# Shaping a nanobody against a copper chaperone

The target is a copper chaperone from Betaproteobacteria, possibly one domain of it: MITLSVEKVKCGGCAANVKQAVLAKDPQAQVQVDVANKQVEIDSRLDGHTLATIVSQAGYPATLQA

The starting binder is a nanobody (VHH): EVQLVESGGGLVKPGGSLRLSCAASGRTSSIFMQAWFRQAPGKEREFVSAIRSNGMTFYADSVKGRFTISRDNAKNSLYLQMNSLRAEDTAVYYCAAVVSLPYGGRYDVKHYWGQGTLVTVSS

Folding the sequences together gives this model.
Amino acid sequence: MITLSVEKVKCGGCAANVKQAVLAKDPQAQVQVDVANKQVEIDSRLDGHTLATIVSQAGYPATLQA
Amino acid sequence: EVQLVESGGGLVKPGGSLRLSCAASGRTSSIFMQAWFRQAPGKEREFVSAIRSNGMTFYADSVKGRFTISRDNAKNSLYLQMNSLRAEDTAVYYCAAVVSLPYGGRYDVKHYWGQGTLVTVSS
Repeated sequence: MITLSVEKVKCGGCAANVKQAVLAKDPQAQVQVDVANKQVEIDSRLDGHTLATIVSQAGYPATLQA
Repeated sequence: EVQLVESGGGLVKPGGSLRLSCAASGRTSSIFMQAWFRQAPGKEREFVSAIRSNGMTFYADSVKGRFTISRDNAKNSLYLQMNSLRAEDTAVYYCAAVVSLPYGGRYDVKHYWGQGTLVTVSS
């Protein structure tokens, strides 16, 4: 389970866009979004650095959390 | 939940065209994005194209200029027009839908797959 800090994730549509970006690289990925804390939780075969890059390149600047 | 059914696959010669359809049913109002993926035998499923509910479209580099995604909201149907087909486009094509469901101050973001439709591009 990887957690990213994603300041721009504000609604269900933003959450879906993040999911799509990750799904394009890992079709098995699962995503949950905590809008209040601006966190995205991802279960994927990809590592946290790769996931942060994918999400950032989709227009949602993301920082990997420990 | 959402159910997706693909159709329109078949055998076509290189350079030919096919149009795939995907009919959606169930809780379709929760869909924020729909997409096409494909899976060639022995390979991982790969992204082909997506369309957001606002109409914005996305394409994998390998299909840009040859494939066109579209959606008919009134019919809850997703389409993929495939032109200039090549042997490497041979795959089972899957329709996907991405839904975002609120749950306790969070969003649970789910995706649903159709059963797939086979496209074979061969001489």

The site spans a target helix carrying G12, A15, K19, Q20 and L23, a loop at P27, and a strand whose V31 and V33 pair with the backbone of the binder's CDR3. Numbering is sequential along each chain and follows no antibody scheme.

Every structure and binding effect here is computed, not measured. Each trial edits the parent, the best binder so far.

## 1. S100->D and Y107->F

In CDR3, S100 hydrogen-bonds to the backbone of target G12. Y107 rests on target C11, G12, A15 and V35, and pairs its backbone with target V33.

Binding-wise, the variant is predicted to be impaired. It has no reliable modelled placement, so contacts cannot say which edit is responsible.

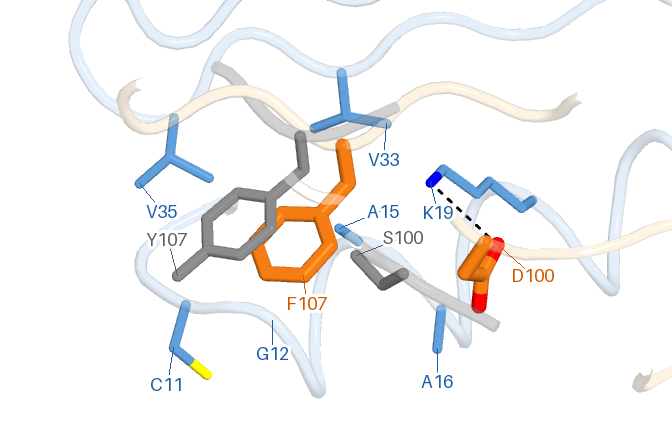
S100->D and Y107->F near target G12, A15 and K19, with old side chains gray, new ones orange and target residues blue. Each close-up shows one of several predicted models, with close polar atoms joined by dashes; the text goes by what most predictions agree on, which may be fewer bonds.

## 2. R106->G and Y107->G

R106 forms salt bridges with target D34 and E41, while Y107 covers the patch around target A15.

With both glycines, interaction with the target is expected to be disfavoured. No dependable complex emerges. Losing two large side chains and loosening the loop could both contribute.

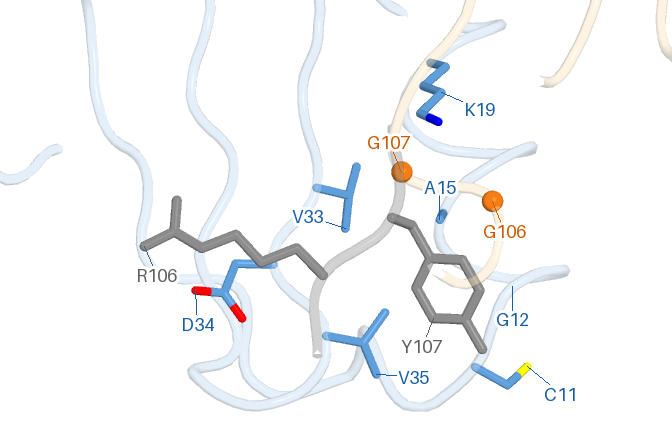
R106->G and Y107->G near target A15, V33, D34 and V35.

## 3. Y107->H and H111->Y

Y107 lies between the target's helix and strand. Further along CDR3, H111 hydrogen-bonds to target K19 and touches target L23.

Under these edits, predicted binding is worse, and the binder's position is uncertain. A smaller, more polar ring at 107 may suit that nonpolar patch poorly, but neither edit is tested alone.

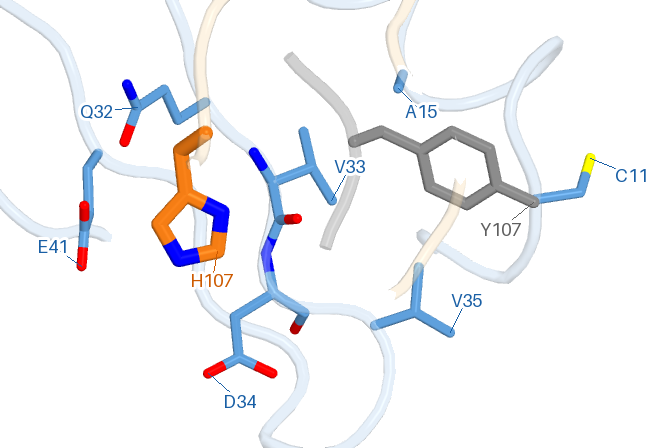
Y107->H, laid onto the parent's pose, near target C11, A15, V33 and V35.

## 4. R52->T

R52, in CDR2, lies against target N17 and hydrogen-bonds to it.

Compared with the parent, R52->T produces looser computed binding. The new contacts cannot be read reliably, but threonine is plausibly too short to reach the helix.

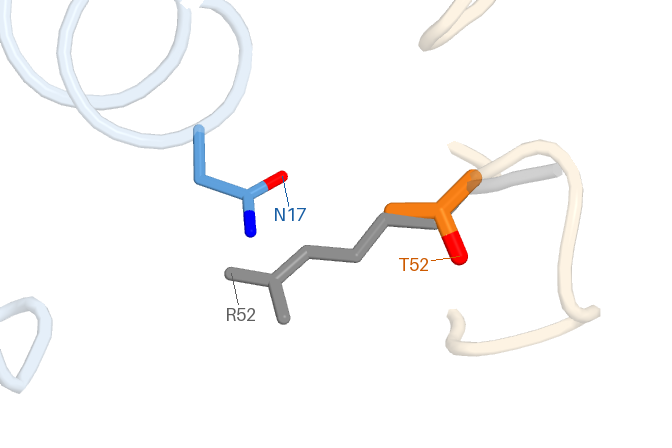
R52->T, laid onto the parent's pose, beside target N17.

## 5. Y107->W

The tyrosine contacts target C11, G12, A15 and V35.

Binding-wise, the Y107->W variant is predicted to be essentially unchanged, and the parent stays. Tryptophan meets the same residues and keeps the backbone bond to target V33. This suggests that another broad aromatic can serve without tyrosine's hydroxyl.

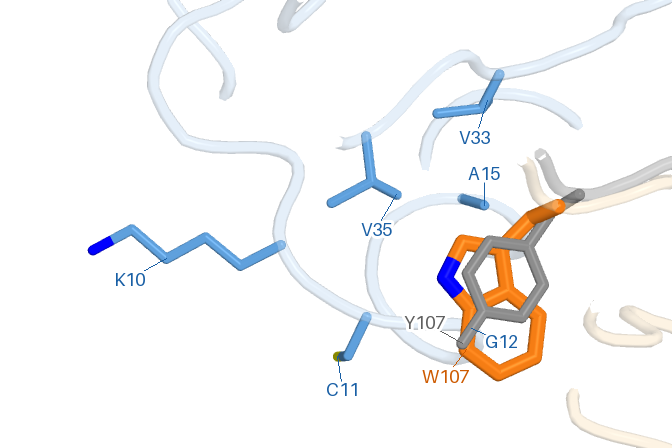
Y107->W among target C11, G12, A15 and V35.

## 6. Y107->L

An aliphatic side chain replaces the ring lying over target G12 and A15.

With leucine, the interaction is expected to be disfavoured, and no trustworthy placement is found. Hydrophobicity alone seems insufficient: small target residues leave a shallow surface that a flat ring probably covers better.

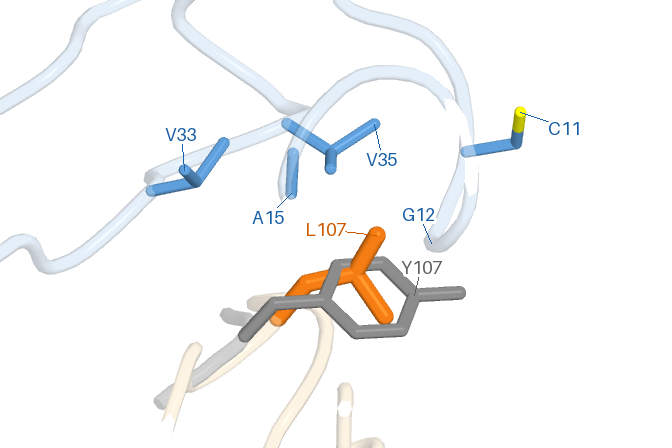
Y107->L among target C11, G12, A15 and V35.

## 7. K110->D

K110, in CDR3, only grazes target K19.

Under K110->D, modelled binding is about the same, and the edit is not kept. Aspartate is just as marginal a neighbour to target K19. Opposite charges probably offer little when they scarcely meet.

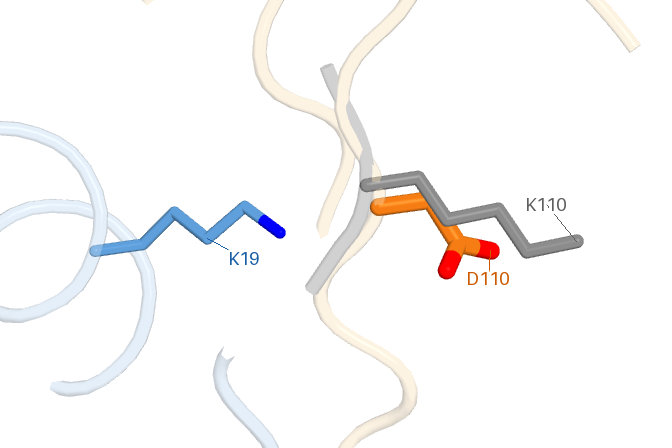
K110->D beside target K19.

## 8. Q34->M and R52->F

Q34, in CDR1, has no persistent contact with the target. R52 hydrogen-bonds to target N17.

Compared with the parent, the pair produces tighter predicted binding, and both edits are carried forward. The binder shifts, with F52 settling on target Q20 and L23. Binder F32 leaves target G13 and gains target K19, Q20 and L23, while binder M33 and F37 lose target Q20 and L23 respectively.

Aromatic packing along the helix is a likely reason. M34 still lacks a steady contact, but an indirect contribution cannot be excluded.

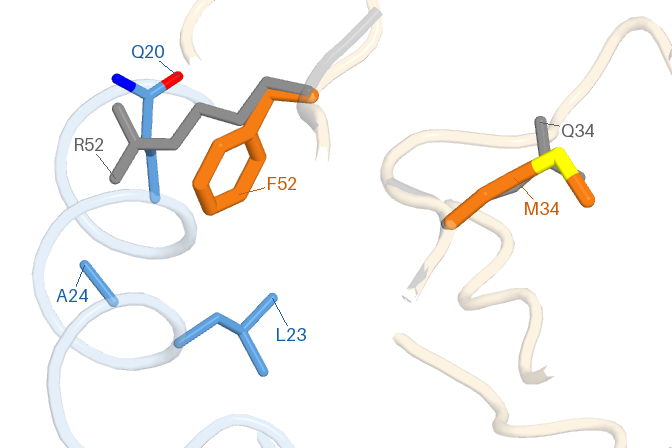
Q34->M and R52->F, with the old binder laid onto the new pose, and target Q20, L23 and A24.

## 9. G105->S

G105, in CDR3, makes a backbone hydrogen bond with target V35.

With serine, the interaction is expected to be favoured, and this variant becomes the parent. S105 keeps that bond, adds a hydrogen bond to target D34 and touches target A36. A small side chain apparently extends the interface without disturbing the backbone pairing.

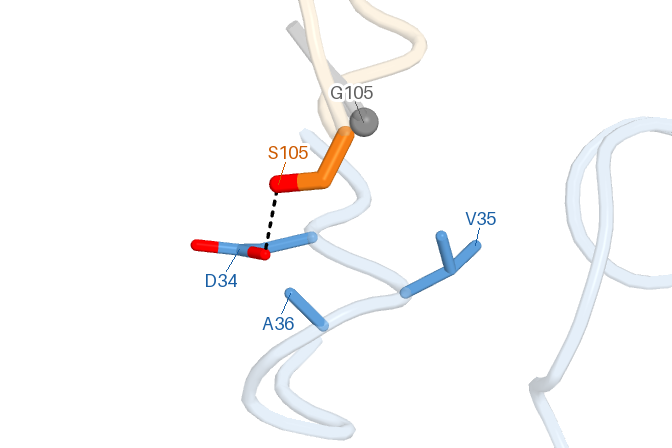
G105->S beside target D34, V35 and A36.

## 10. F58->I and V98->L

F58, in CDR2, rests on target A24. V98, in CDR3, now only brushes target L23 and P27.

Under these edits, computed binding is worse. I58 still meets target A24, L98 reaches target L23, and binder H111 gains target Q30. However, binder F32 loses target A16, K19 and Q20. The larger leucine may displace F32 from the helix, though the two edits are not separated.

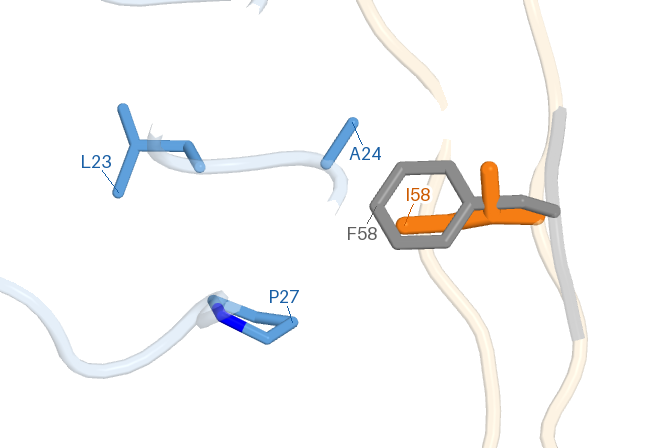
F58->I near target L23, A24 and P27.

## 11. F58->K and D108->S

F58 contacts target A24, and D108 in CDR3 lies against target Q32.

Relative to the parent, the pair produces tighter modelled binding, and both edits are kept. Each new residue retains its predecessor's partner, and binder R106 gains target Q32. These contacts explain little. Removing a negative charge near target D34 might help, but either edit could be responsible.

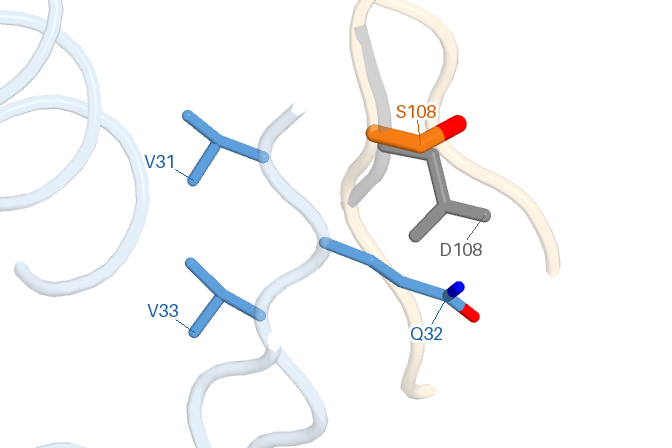
D108->S beside target V31, Q32 and V33.

## 12. S105->T

S105 hydrogen-bonds to target D34, pairs with the backbone of target V35 and touches target A36.

Binding-wise, the variant is predicted to be about unchanged, so serine stays. Threonine loses the bond to target D34, keeps the other contacts and adds packing against target V35. Either the packing compensates or that bond matters little.

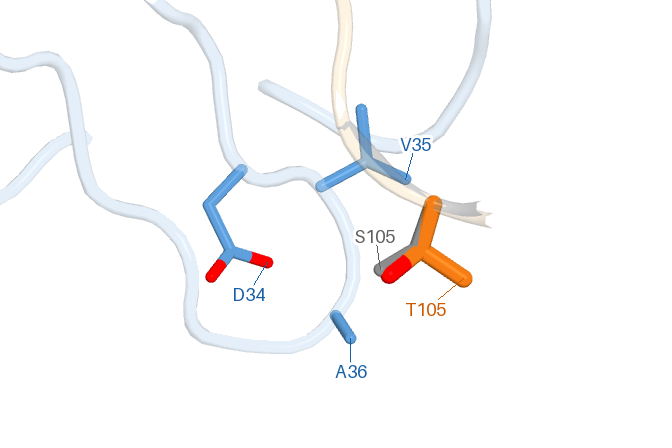
S105->T beside target D34, V35 and A36.

## 13. S105->K and Y107->L

S105 sits against target D34, V35 and A36, while Y107 covers target G12, A15 and V35.

In this variant, the interaction is expected to be strongly disfavoured. K105 merely skims the target, L107 retains only its backbone bond to target V33, and binder R106 loses target Q32. Leucine was already unfavourable alone, and a lysine too long for this spot probably compounds the loss.

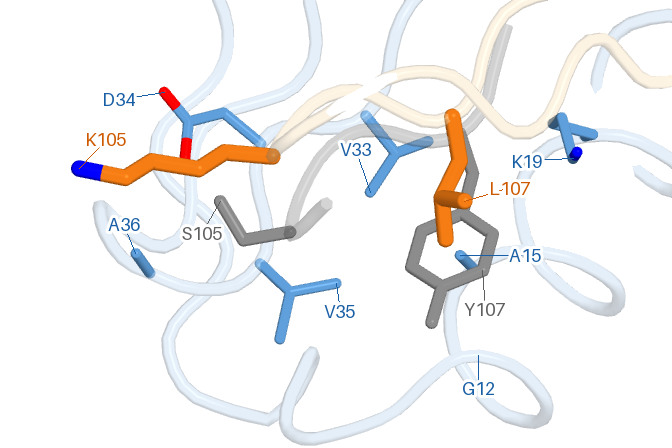
S105->K and Y107->L near target G12, A15 and V33 to A36.

## 14. S53->Y and S100->D

S53, in CDR2, makes no lasting target contact. In the current pose, S100 hydrogen-bonds to target K19.

Under these edits, predicted binding is better, and both are carried forward. D100 forms a salt bridge with target K19, while Y53 only brushes target A16 and Q20. The charge pair is the likelier cause, though it is not isolated.

S100->D was also part of the impaired variant in trial 1. There it came with Y107->F, and the parent's S100 faced target G12, so an edit has to be judged in context.

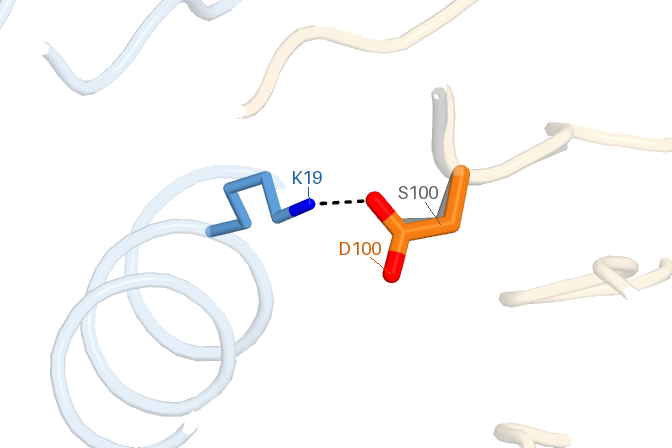
S100->D beside target K19.

## 15. F52->T and Y53->N

F52 lies across target Q20, L23 and A24, with Y53 at the fringe of the interface.

Compared with the parent, the pair produces much looser computed binding. Neither new residue holds a contact. Binder F32 loses target A16 and K19, and binder N54 loses its hydrogen bond to target Q20. A salt bridge gained between binder R106 and target E41 does not compensate. As in trial 4, threonine seems too small for position 52, although N53 may share the blame.

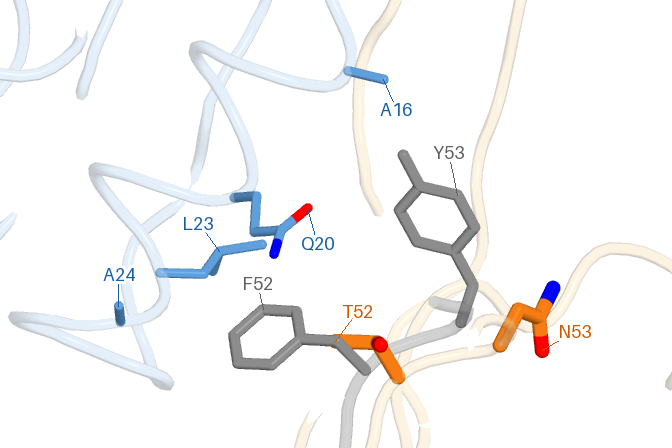
F52->T and Y53->N near target A16, Q20, L23 and A24.

## 16. M56->V and Y107->L

M56, in CDR2, leans on target Q20. Y107 covers target G12, A15 and V35.

Binding-wise, the variant is predicted to be impaired. V56 hardly reaches target Q20. L107 keeps target A15 and the backbone bond but loses target G12 and V35. Both smaller side chains cover less surface, which probably accounts for the result.

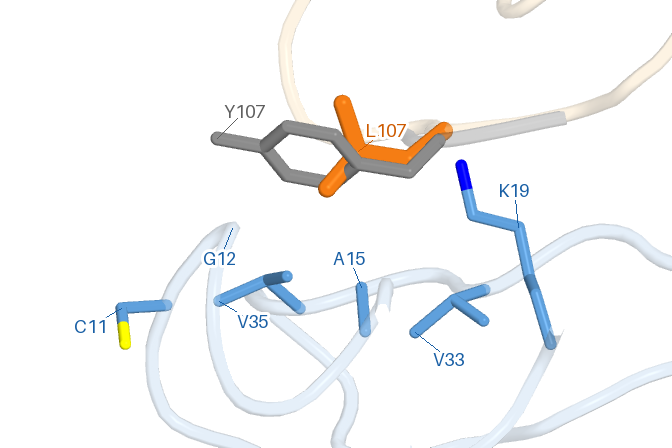
Y107->L near target G12, A15, V33 and V35.

## The best design and what the target wants

The best design comes from trial 14 and is predicted to bind far better than the start, with a confidently modelled interface. It carries Q34->M, R52->F, S53->Y, F58->K, S100->D, G105->S and D108->S.

Its sequence is: EVQLVESGGGLVKPGGSLRLSCAASGRTSSIFMMAWFRQAPGKEREFVSAIFYNGMTKYADSVKGRFTISRDNAKNSLYLQMNSLRAEDTAVYYCAAVVDLPYGSRYSVKHYWGQGTLVTVSS

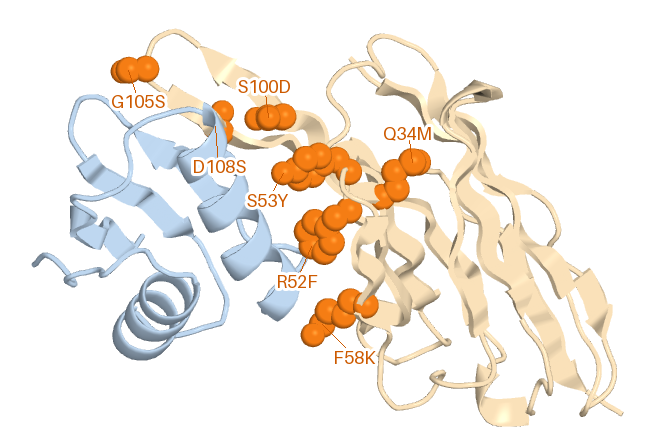
The final complex, with the target pale blue, the binder pale orange and side chains that differ from the start as orange spheres.

Along the helix, the predictions favour aromatics at binder positions 32 and 52, covering target Q20 and L23 with support from binder N54 and M56. In this pose they also favour aspartate at 100, facing target K19.

Along the strand, the favoured designs pair the backbones of binder 105, 107 and 109 with target V35, V33 and V31. They have serine or threonine at 105, arginine at 106 against target D34, and a broad aromatic at 107, where tryptophan matches tyrosine in the starting design. Binder K58 and S108 are favoured as a pair.

The predictions argue against leucine at 107 and threonine at 52. On the weaker evidence of paired edits, they also discourage lysine at 105, glycines at 106 and 107, and changes that pull binder F32 off the helix.